# A nanobody against a leucine-rich repeat protein

The starting design is a 126-residue nanobody whose three binding loops, CDR1, CDR2 and CDR3, rest against a leucine-rich repeat domain-containing protein from Collinsella sp. An271.

Target sequence: MHPASSITSLDLSGCPALVSLDCSGNLIESLDLSGLPALERLDCWDNLIESLDVSACPSLWQLYCQGNRIADLTALREWLAQDGRLGAVEPQLAGEGEIEI

Starting nanobody: DVQLVESGGGLVQAGGSLRVSCAASGRTRRIAAFGWFRQAPGKEREFVAAIYRLVDITYYADSVKGRFTISRDSAKNTVYLQMNSLKPEDTAVYYCAANRTYDIDRIPTEGEYNYWGQGTQVTVSS

Co-folded model of the target and the binder:
Amino acid sequence: MHPASSITSLDLSGCPALVSLDCSGNLIESLDLSGLPALERLDCWDNLIESLDVSACPSLWQLYCQGNRIADLTALREWLAQDGRLGAVEPQLAGEGEIEI
Amino acid sequence: DVQLVESGGGLVQAGGSLRVSCAASGRTRRIAAFGWFRQAPGKEREFVAAIYRLVDITYYADSVKGRFTISRDSAKNTVYLQMNSLKPEDTAVYYCAANRTYDIDRIPTEGEYNYWGQGTQVTVSS
Repeated sequence: MHPASSITSLDLSGCPALVSLDCSGNLIESLDLSGLPALERLDCWDNLIESLDVSACPSLWQLYCQGNRIADLTALREWLAQDGRLGAVEPQLAGEGEIEI
Repeated sequence: DVQLVESGGGLVQAGGSLRVSCAASGRTRRIAAFGWFRQAPGKEREFVAAIYRLVDITYYADSVKGRFTISRDSAKNTVYLQMNSLKPEDTAVYYCAANRTYDIDRIPTEGEYNYWGQGTQVTVSS
């Protein structure tokens, strides 16, 4: 068994009433939010996420996803620019970003 | 599960410079922001500066703007406070603190910091 204390994946399919999720500082590569209509606050900063789709979360108003590997930030920037939204979607750790080897 | 250890304090003459450091260890990826606070004898602890770990945002107390610079070295998990043009009123114990929650619209209050160091004494003589 790998002794790491960090999570590599989360199964959220059984949590439709979830309002707040903080999975920051883990090793998550993808995060499926399609079953979370009640989600209001998401902290997933400092993971290994390569794409993040928040369109399934109509109640979301707070999102911190900086420090991932999301290459196309167009939709997330547009989401954050709407009234009543709070958070950060930048910076991301692209291929030139240095992470401890 | 996060430990913070300050170092680099000492005695310096007014007008001088000093750099204090804060080394973080343990589950440092849980840290959203670092802060420096200070407490002079007989006074309440006051905010000095803050830096977020993953966004380019810093905050300074008005009393230190233009003289102090907060910075970090992510490879070493270390935060620095460079203090220039020091005055006798800067004499205090300087504490490093860290919190786990981003709230980039405002300076985190003292009570929002989850982890604290032991402090390092800075004394500015005339």

All structures and binding effects here are model predictions, and experiments might show otherwise. Numbering is sequential along each chain, without an antibody scheme, and residues belong to the binder unless marked as the target's.

Ala32, Leu54 and Tyr102 gather around target Trp45, while Arg29 and Arg53 form salt bridges with target Asp46. Val55 meets target Gln66, and Ile104 lies against target Tyr64. Each variant is built on the best design so far, called the template, and is compared with it.

## Around target Trp45 and Gln66

The first variant has isoleucine in place of both Thr28 and Leu54, and methionine in place of Tyr102. Thr28 has no lasting partner, Leu54 touches target Trp45, Asp46 and Gln66, and Tyr102 touches target Trp45, Tyr64 and Gln66. The prediction is that these changes weaken binding. No reliable pose emerges to explain why.

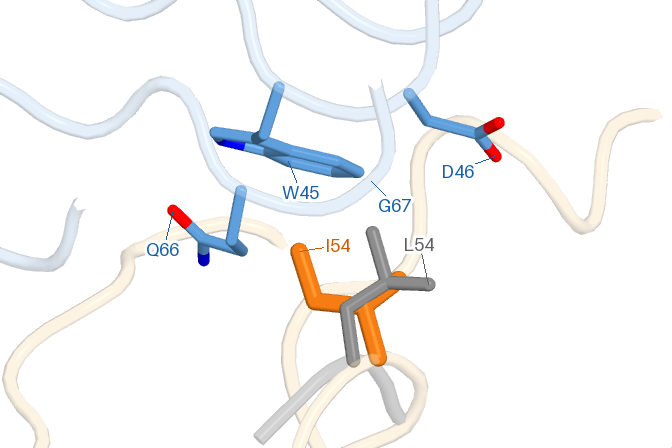
Isoleucine in place of Leu54, overlaid on the template near target Trp45 and Gln66, with the old side chain gray, the new one orange and target residues blue. Only one of the repeated predictions is pictured each time, with dashes for its possible hydrogen bonds; only those that persist from model to model count as bonds in the text.

The next variant puts leucine in place of Val55, which rests on target Gln66, and again methionine in place of Tyr102. Applied to this binder, the pair is predicted to be detrimental. Its placement is uncertain, and neither change can be blamed alone.

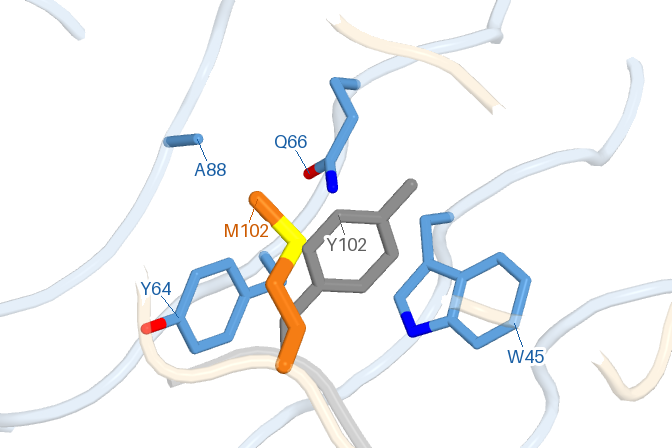
Methionine in place of Tyr102, overlaid on the template near target Trp45, Tyr64 and Gln66.

Methionine in place of Tyr102 now comes with glycine in place of Arg30, which only grazes target Ser24 and Trp45. Here predicted binding improves, and this variant becomes the template. The Gly30 backbone hydrogen-bonds to target Asp46, while Met102 lies against target Trp45 and Tyr64. Glycine may let the loop approach more closely, and flexible methionine generally suits aromatic surfaces, but their contributions are not separated.

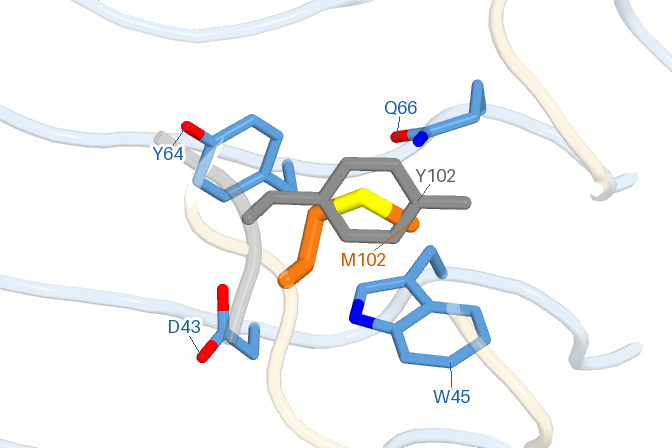
Methionine in place of Tyr102, beside target Asp43, Trp45, Tyr64 and Gln66.

## The edge at target Tyr64

Lysine in place of Ile104 comes with isoleucine in place of Thr28 and leucine in place of Val55. Ile104 touches target Tyr64 and hydrogen-bonds to it through the backbone, Val55 meets target Gln66, and Thr28 lacks a partner. When introduced together, the changes greatly improve predicted binding, and all three enter the template.

Lys104 keeps both interactions with target Tyr64 and also reaches target Gly87. Leu55 stays on target Gln66, and Ile28 brushes target Glu100. Longer side chains may cover the edges of the site better.

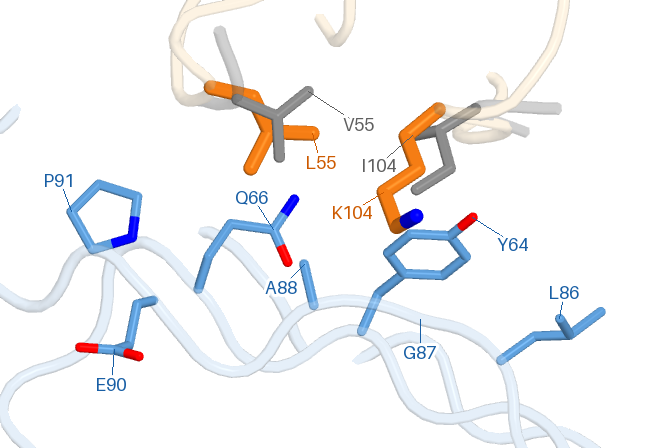
Lysine in place of Ile104 and leucine in place of Val55, near target Tyr64, Gln66 and Gly87.

Next come threonine in place of Ile31, which skims target Trp45, tyrosine in place of Met102, and isoleucine in place of Lys104. Met102 and Lys104 both touch target Tyr64. The expectation is that this weakens binding greatly. No dependable pose results, though undoing parts of two earlier gains is a plausible cause.

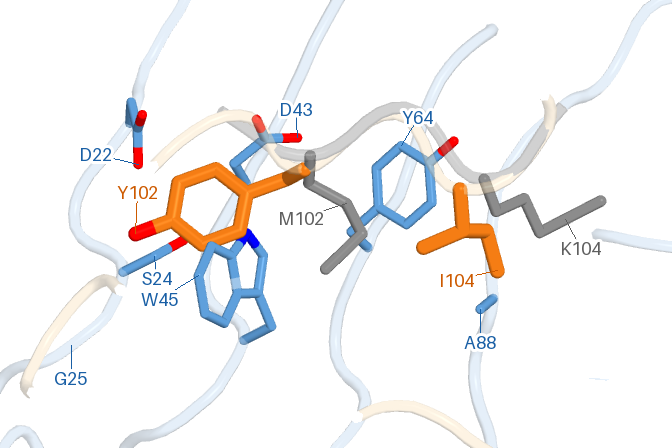
Tyrosine in place of Met102 and isoleucine in place of Lys104, overlaid on the template near target Trp45 and Tyr64.

## Across the face, from target Gly25 to Gln66

Arg27 hydrogen-bonds to the backbone of target Gly25, and Leu54 now sits against target Trp45 and Asp46. Asparagine in place of Arg27, with lysine in place of Leu54, is predicted to be highly detrimental. The new contacts are unresolved, but asparagine may fall short, and lysine brings charge to a position that was nonpolar.

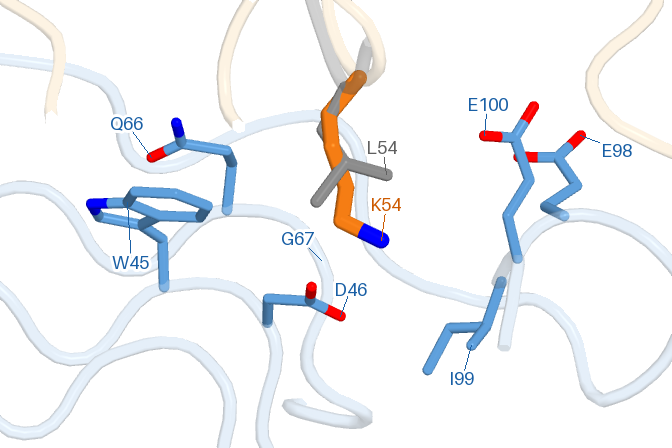
Lysine in place of Leu54, overlaid on the template near target Trp45, Asp46 and Gln66.

Another variant restores arginine in place of Gly30, the backbone partner of target Asp46, and tyrosine in place of Met102, beside target Trp45 and Tyr64. Modelled binding suffers badly, and no settled pose is found. Since this exactly reverses the first accepted pair, that pair appears to remain important in the newer template.

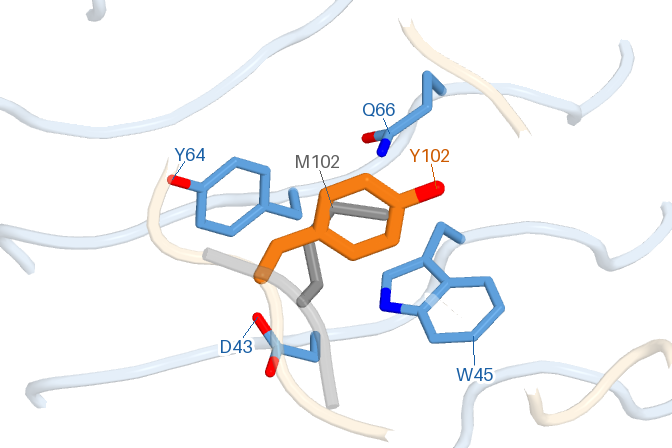
Tyrosine in place of Met102, beside target Asp43, Trp45, Tyr64 and Gln66.

Leu55 contacts target Gln66, while Arg100 just reaches target Trp45. When introduced together, valine in place of Leu55 and aspartate in place of Arg100 severely impair predicted binding. The geometry is uncertain, but an added negative charge may suit this acidic target poorly.

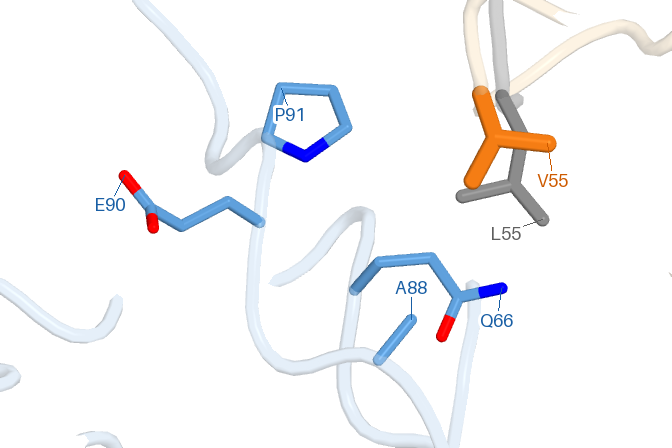
Valine in place of Leu55, near target Gln66, Ala88, Glu90 and Pro91.

Aspartate in place of Arg27 and phenylalanine in place of Leu54 revisit the contacts with target Gly25, Trp45 and Asp46. The prediction is much weaker binding. Without a trustworthy pose, charge repulsion and crowding by the ring are only possibilities.

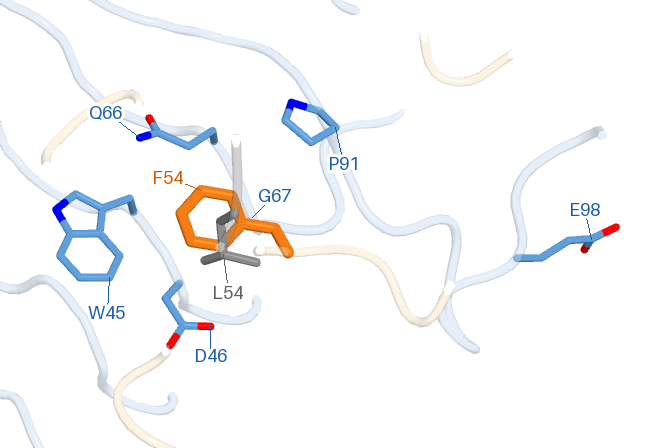
Phenylalanine in place of Leu54, near target Trp45, Asp46, Gln66 and Gly67.

Gly30 bonds to target Asp46, and Asp103 lightly touches target Tyr64. Applied to the template, lysine in place of Gly30 and methionine in place of Asp103 are predicted to be very harmful. The fit is unresolved, but position 30 may have little tolerance for a side chain.

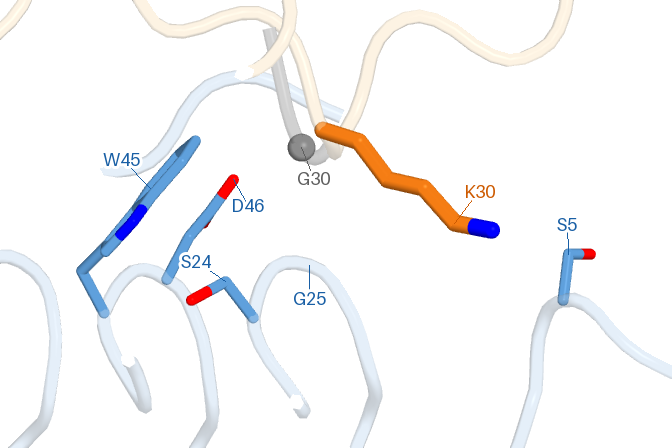
Lysine in place of Gly30, overlaid on the template near target Ser24, Trp45 and Asp46.

## Target Asp46 and the strand at Gly87

The next variant has glutamate in place of Gly30, isoleucine in place of Arg53 and arginine in place of Lys104. Gly30 and Arg53 both engage target Asp46, while Lys104 meets target Tyr64 and Gly87. Computed binding suffers greatly, with no clear placement. Removing a salt bridge while adding an acid near target Asp46 is a likely cost.

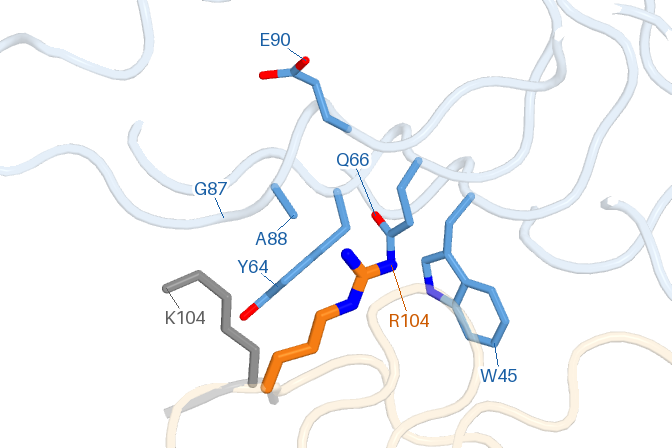
Arginine in place of Lys104, overlaid on the template near target Tyr64 and Gly87.

Arginine in place of Lys104 returns with valine in place of Ile28 and threonine in place of Asp103. Ile28 and Asp103 only brush target Glu100 and Tyr64, respectively. Once introduced, these changes impair predicted binding.

Both light contacts disappear, and Leu54 loses its packing against target Trp45. Arg104 still touches target Tyr64 but trades that hydrogen bond for one to the backbone of target Gly87. Together, this suggests a shift in how the binder sits.

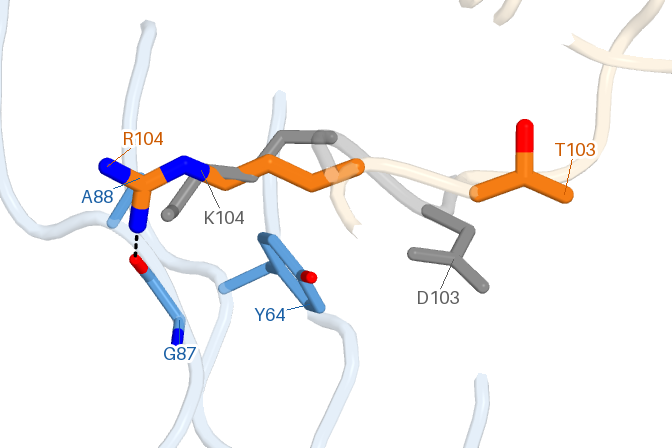
Arginine in place of Lys104 and threonine in place of Asp103, near target Tyr64, Gly87 and Ala88.

Isoleucine in place of Leu54, the neighbor of target Trp45 and Asp46, now accompanies threonine in place of Asn99, which has no steady target partner. The expectation is that the pair strengthens binding, and both join the template.

Ile54 keeps those neighbors and adds target Gln66, Gly67 and Pro91, so branching nearer the backbone may fit better here. Thr99 makes no lasting contact but could act through loop shape. Ile54 also appeared in the first variant, so its company evidently matters.

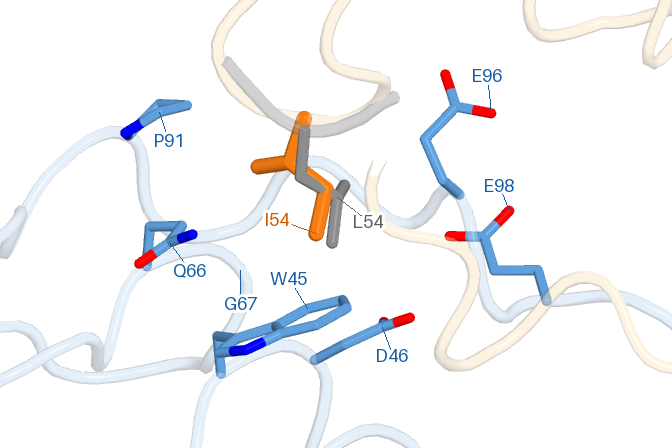
Isoleucine in place of Leu54, among target Trp45, Asp46, Gln66, Gly67 and Pro91.

## The loops around target Gly25

Arg27 now hydrogen-bonds to target Ser5 and Ser6 as well as Gly25, while Asp103 grazes target Tyr64. Threonine in place of Arg27, with leucine in place of Asp103, is predicted to be strongly detrimental. No firm pose emerges, but threonine is probably too short to keep those bonds.

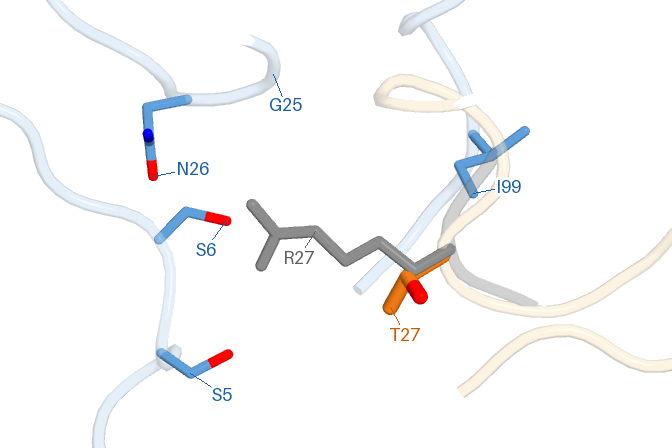
Threonine in place of Arg27, overlaid on the template near target Ser5, Ser6 and Gly25.

Arg29 lies along target Gly25, Asn26 and Leu27, bonds to the target backbone and pairs with target Asp46. Arg100 skims target Trp45. With valine in place of Arg29 and phenylalanine in place of Arg100, modelled binding suffers severely. The arrangement is uncertain, though losing two positive charges and the Arg29 network could explain it.

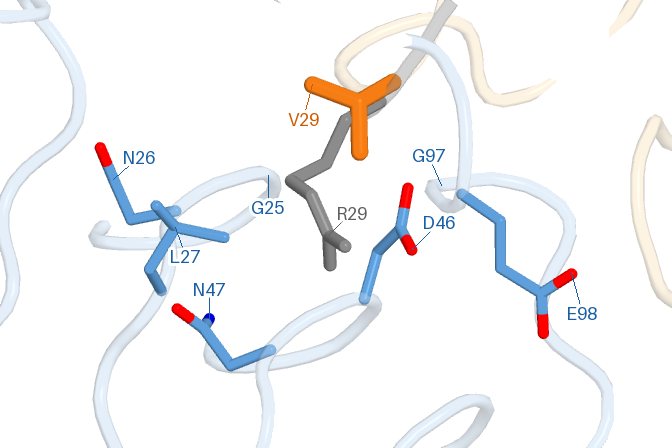
Valine in place of Arg29, overlaid on the template near target Asn26, Leu27 and Asp46.

Glutamine in place of Arg29 and glutamate in place of Arg53 alter both salt-bridge partners of target Asp46. Threonine in place of Met102 alters a neighbor of target Trp45 and Tyr64. When introduced together, they greatly impair predicted binding. No reliable contacts can be read, but repulsion from target Asp46 and reduced aromatic packing are both plausible.

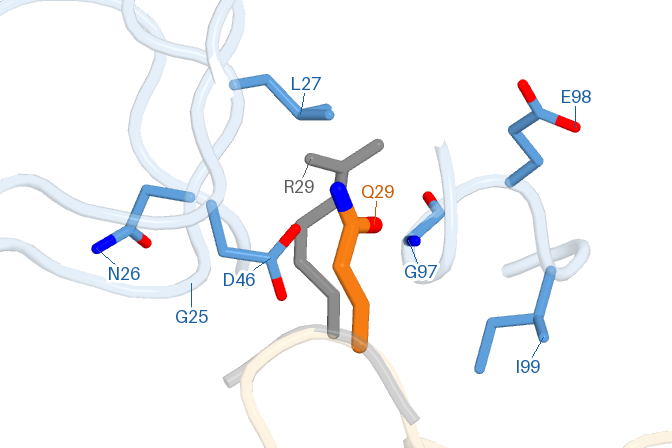
Glutamine in place of Arg29, overlaid on the template near target Gly25, Asn26 and Asp46.

## The whole interface

The best design carries Ile28, Gly30, Ile54, Leu55, Thr99, Met102 and Lys104. It is predicted to bind far better than the start, with a confidently modelled interface.

Final nanobody: DVQLVESGGGLVQAGGSLRVSCAASGRIRGIAAFGWFRQAPGKEREFVAAIYRILDITYYADSVKGRFTISRDSAKNTVYLQMNSLKPEDTAVYYCAATRTMDKDRIPTEGEYNYWGQGTQVTVSS

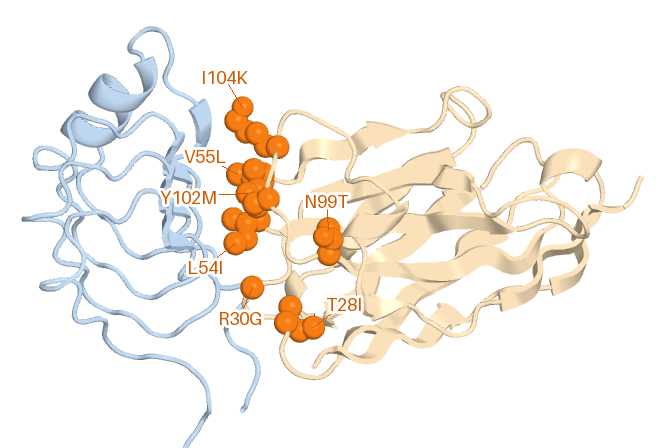
The final complex, with the target pale blue, the binder pale orange and side chains that differ from the start as orange spheres.

The predictions favor arginines at 29 and 53 to pair with target Asp46, glycine at 30 for a backbone bond to that same residue, and Arg27 to reach target Ser5, Ser6 and Gly25. Around target Trp45, Tyr64 and Gln66, they favor nonpolar side chains without rings: Ala32, Ile54, Leu55 and Met102. Lys104 completes the edge, bonding through its backbone to target Tyr64 and reaching target Gly87.

They disfavor variants that remove these arginines, add acids facing the target, put a long side chain at 30, or place lysine or phenylalanine at 54. Because every change comes with others, these preferences are best read as a combination.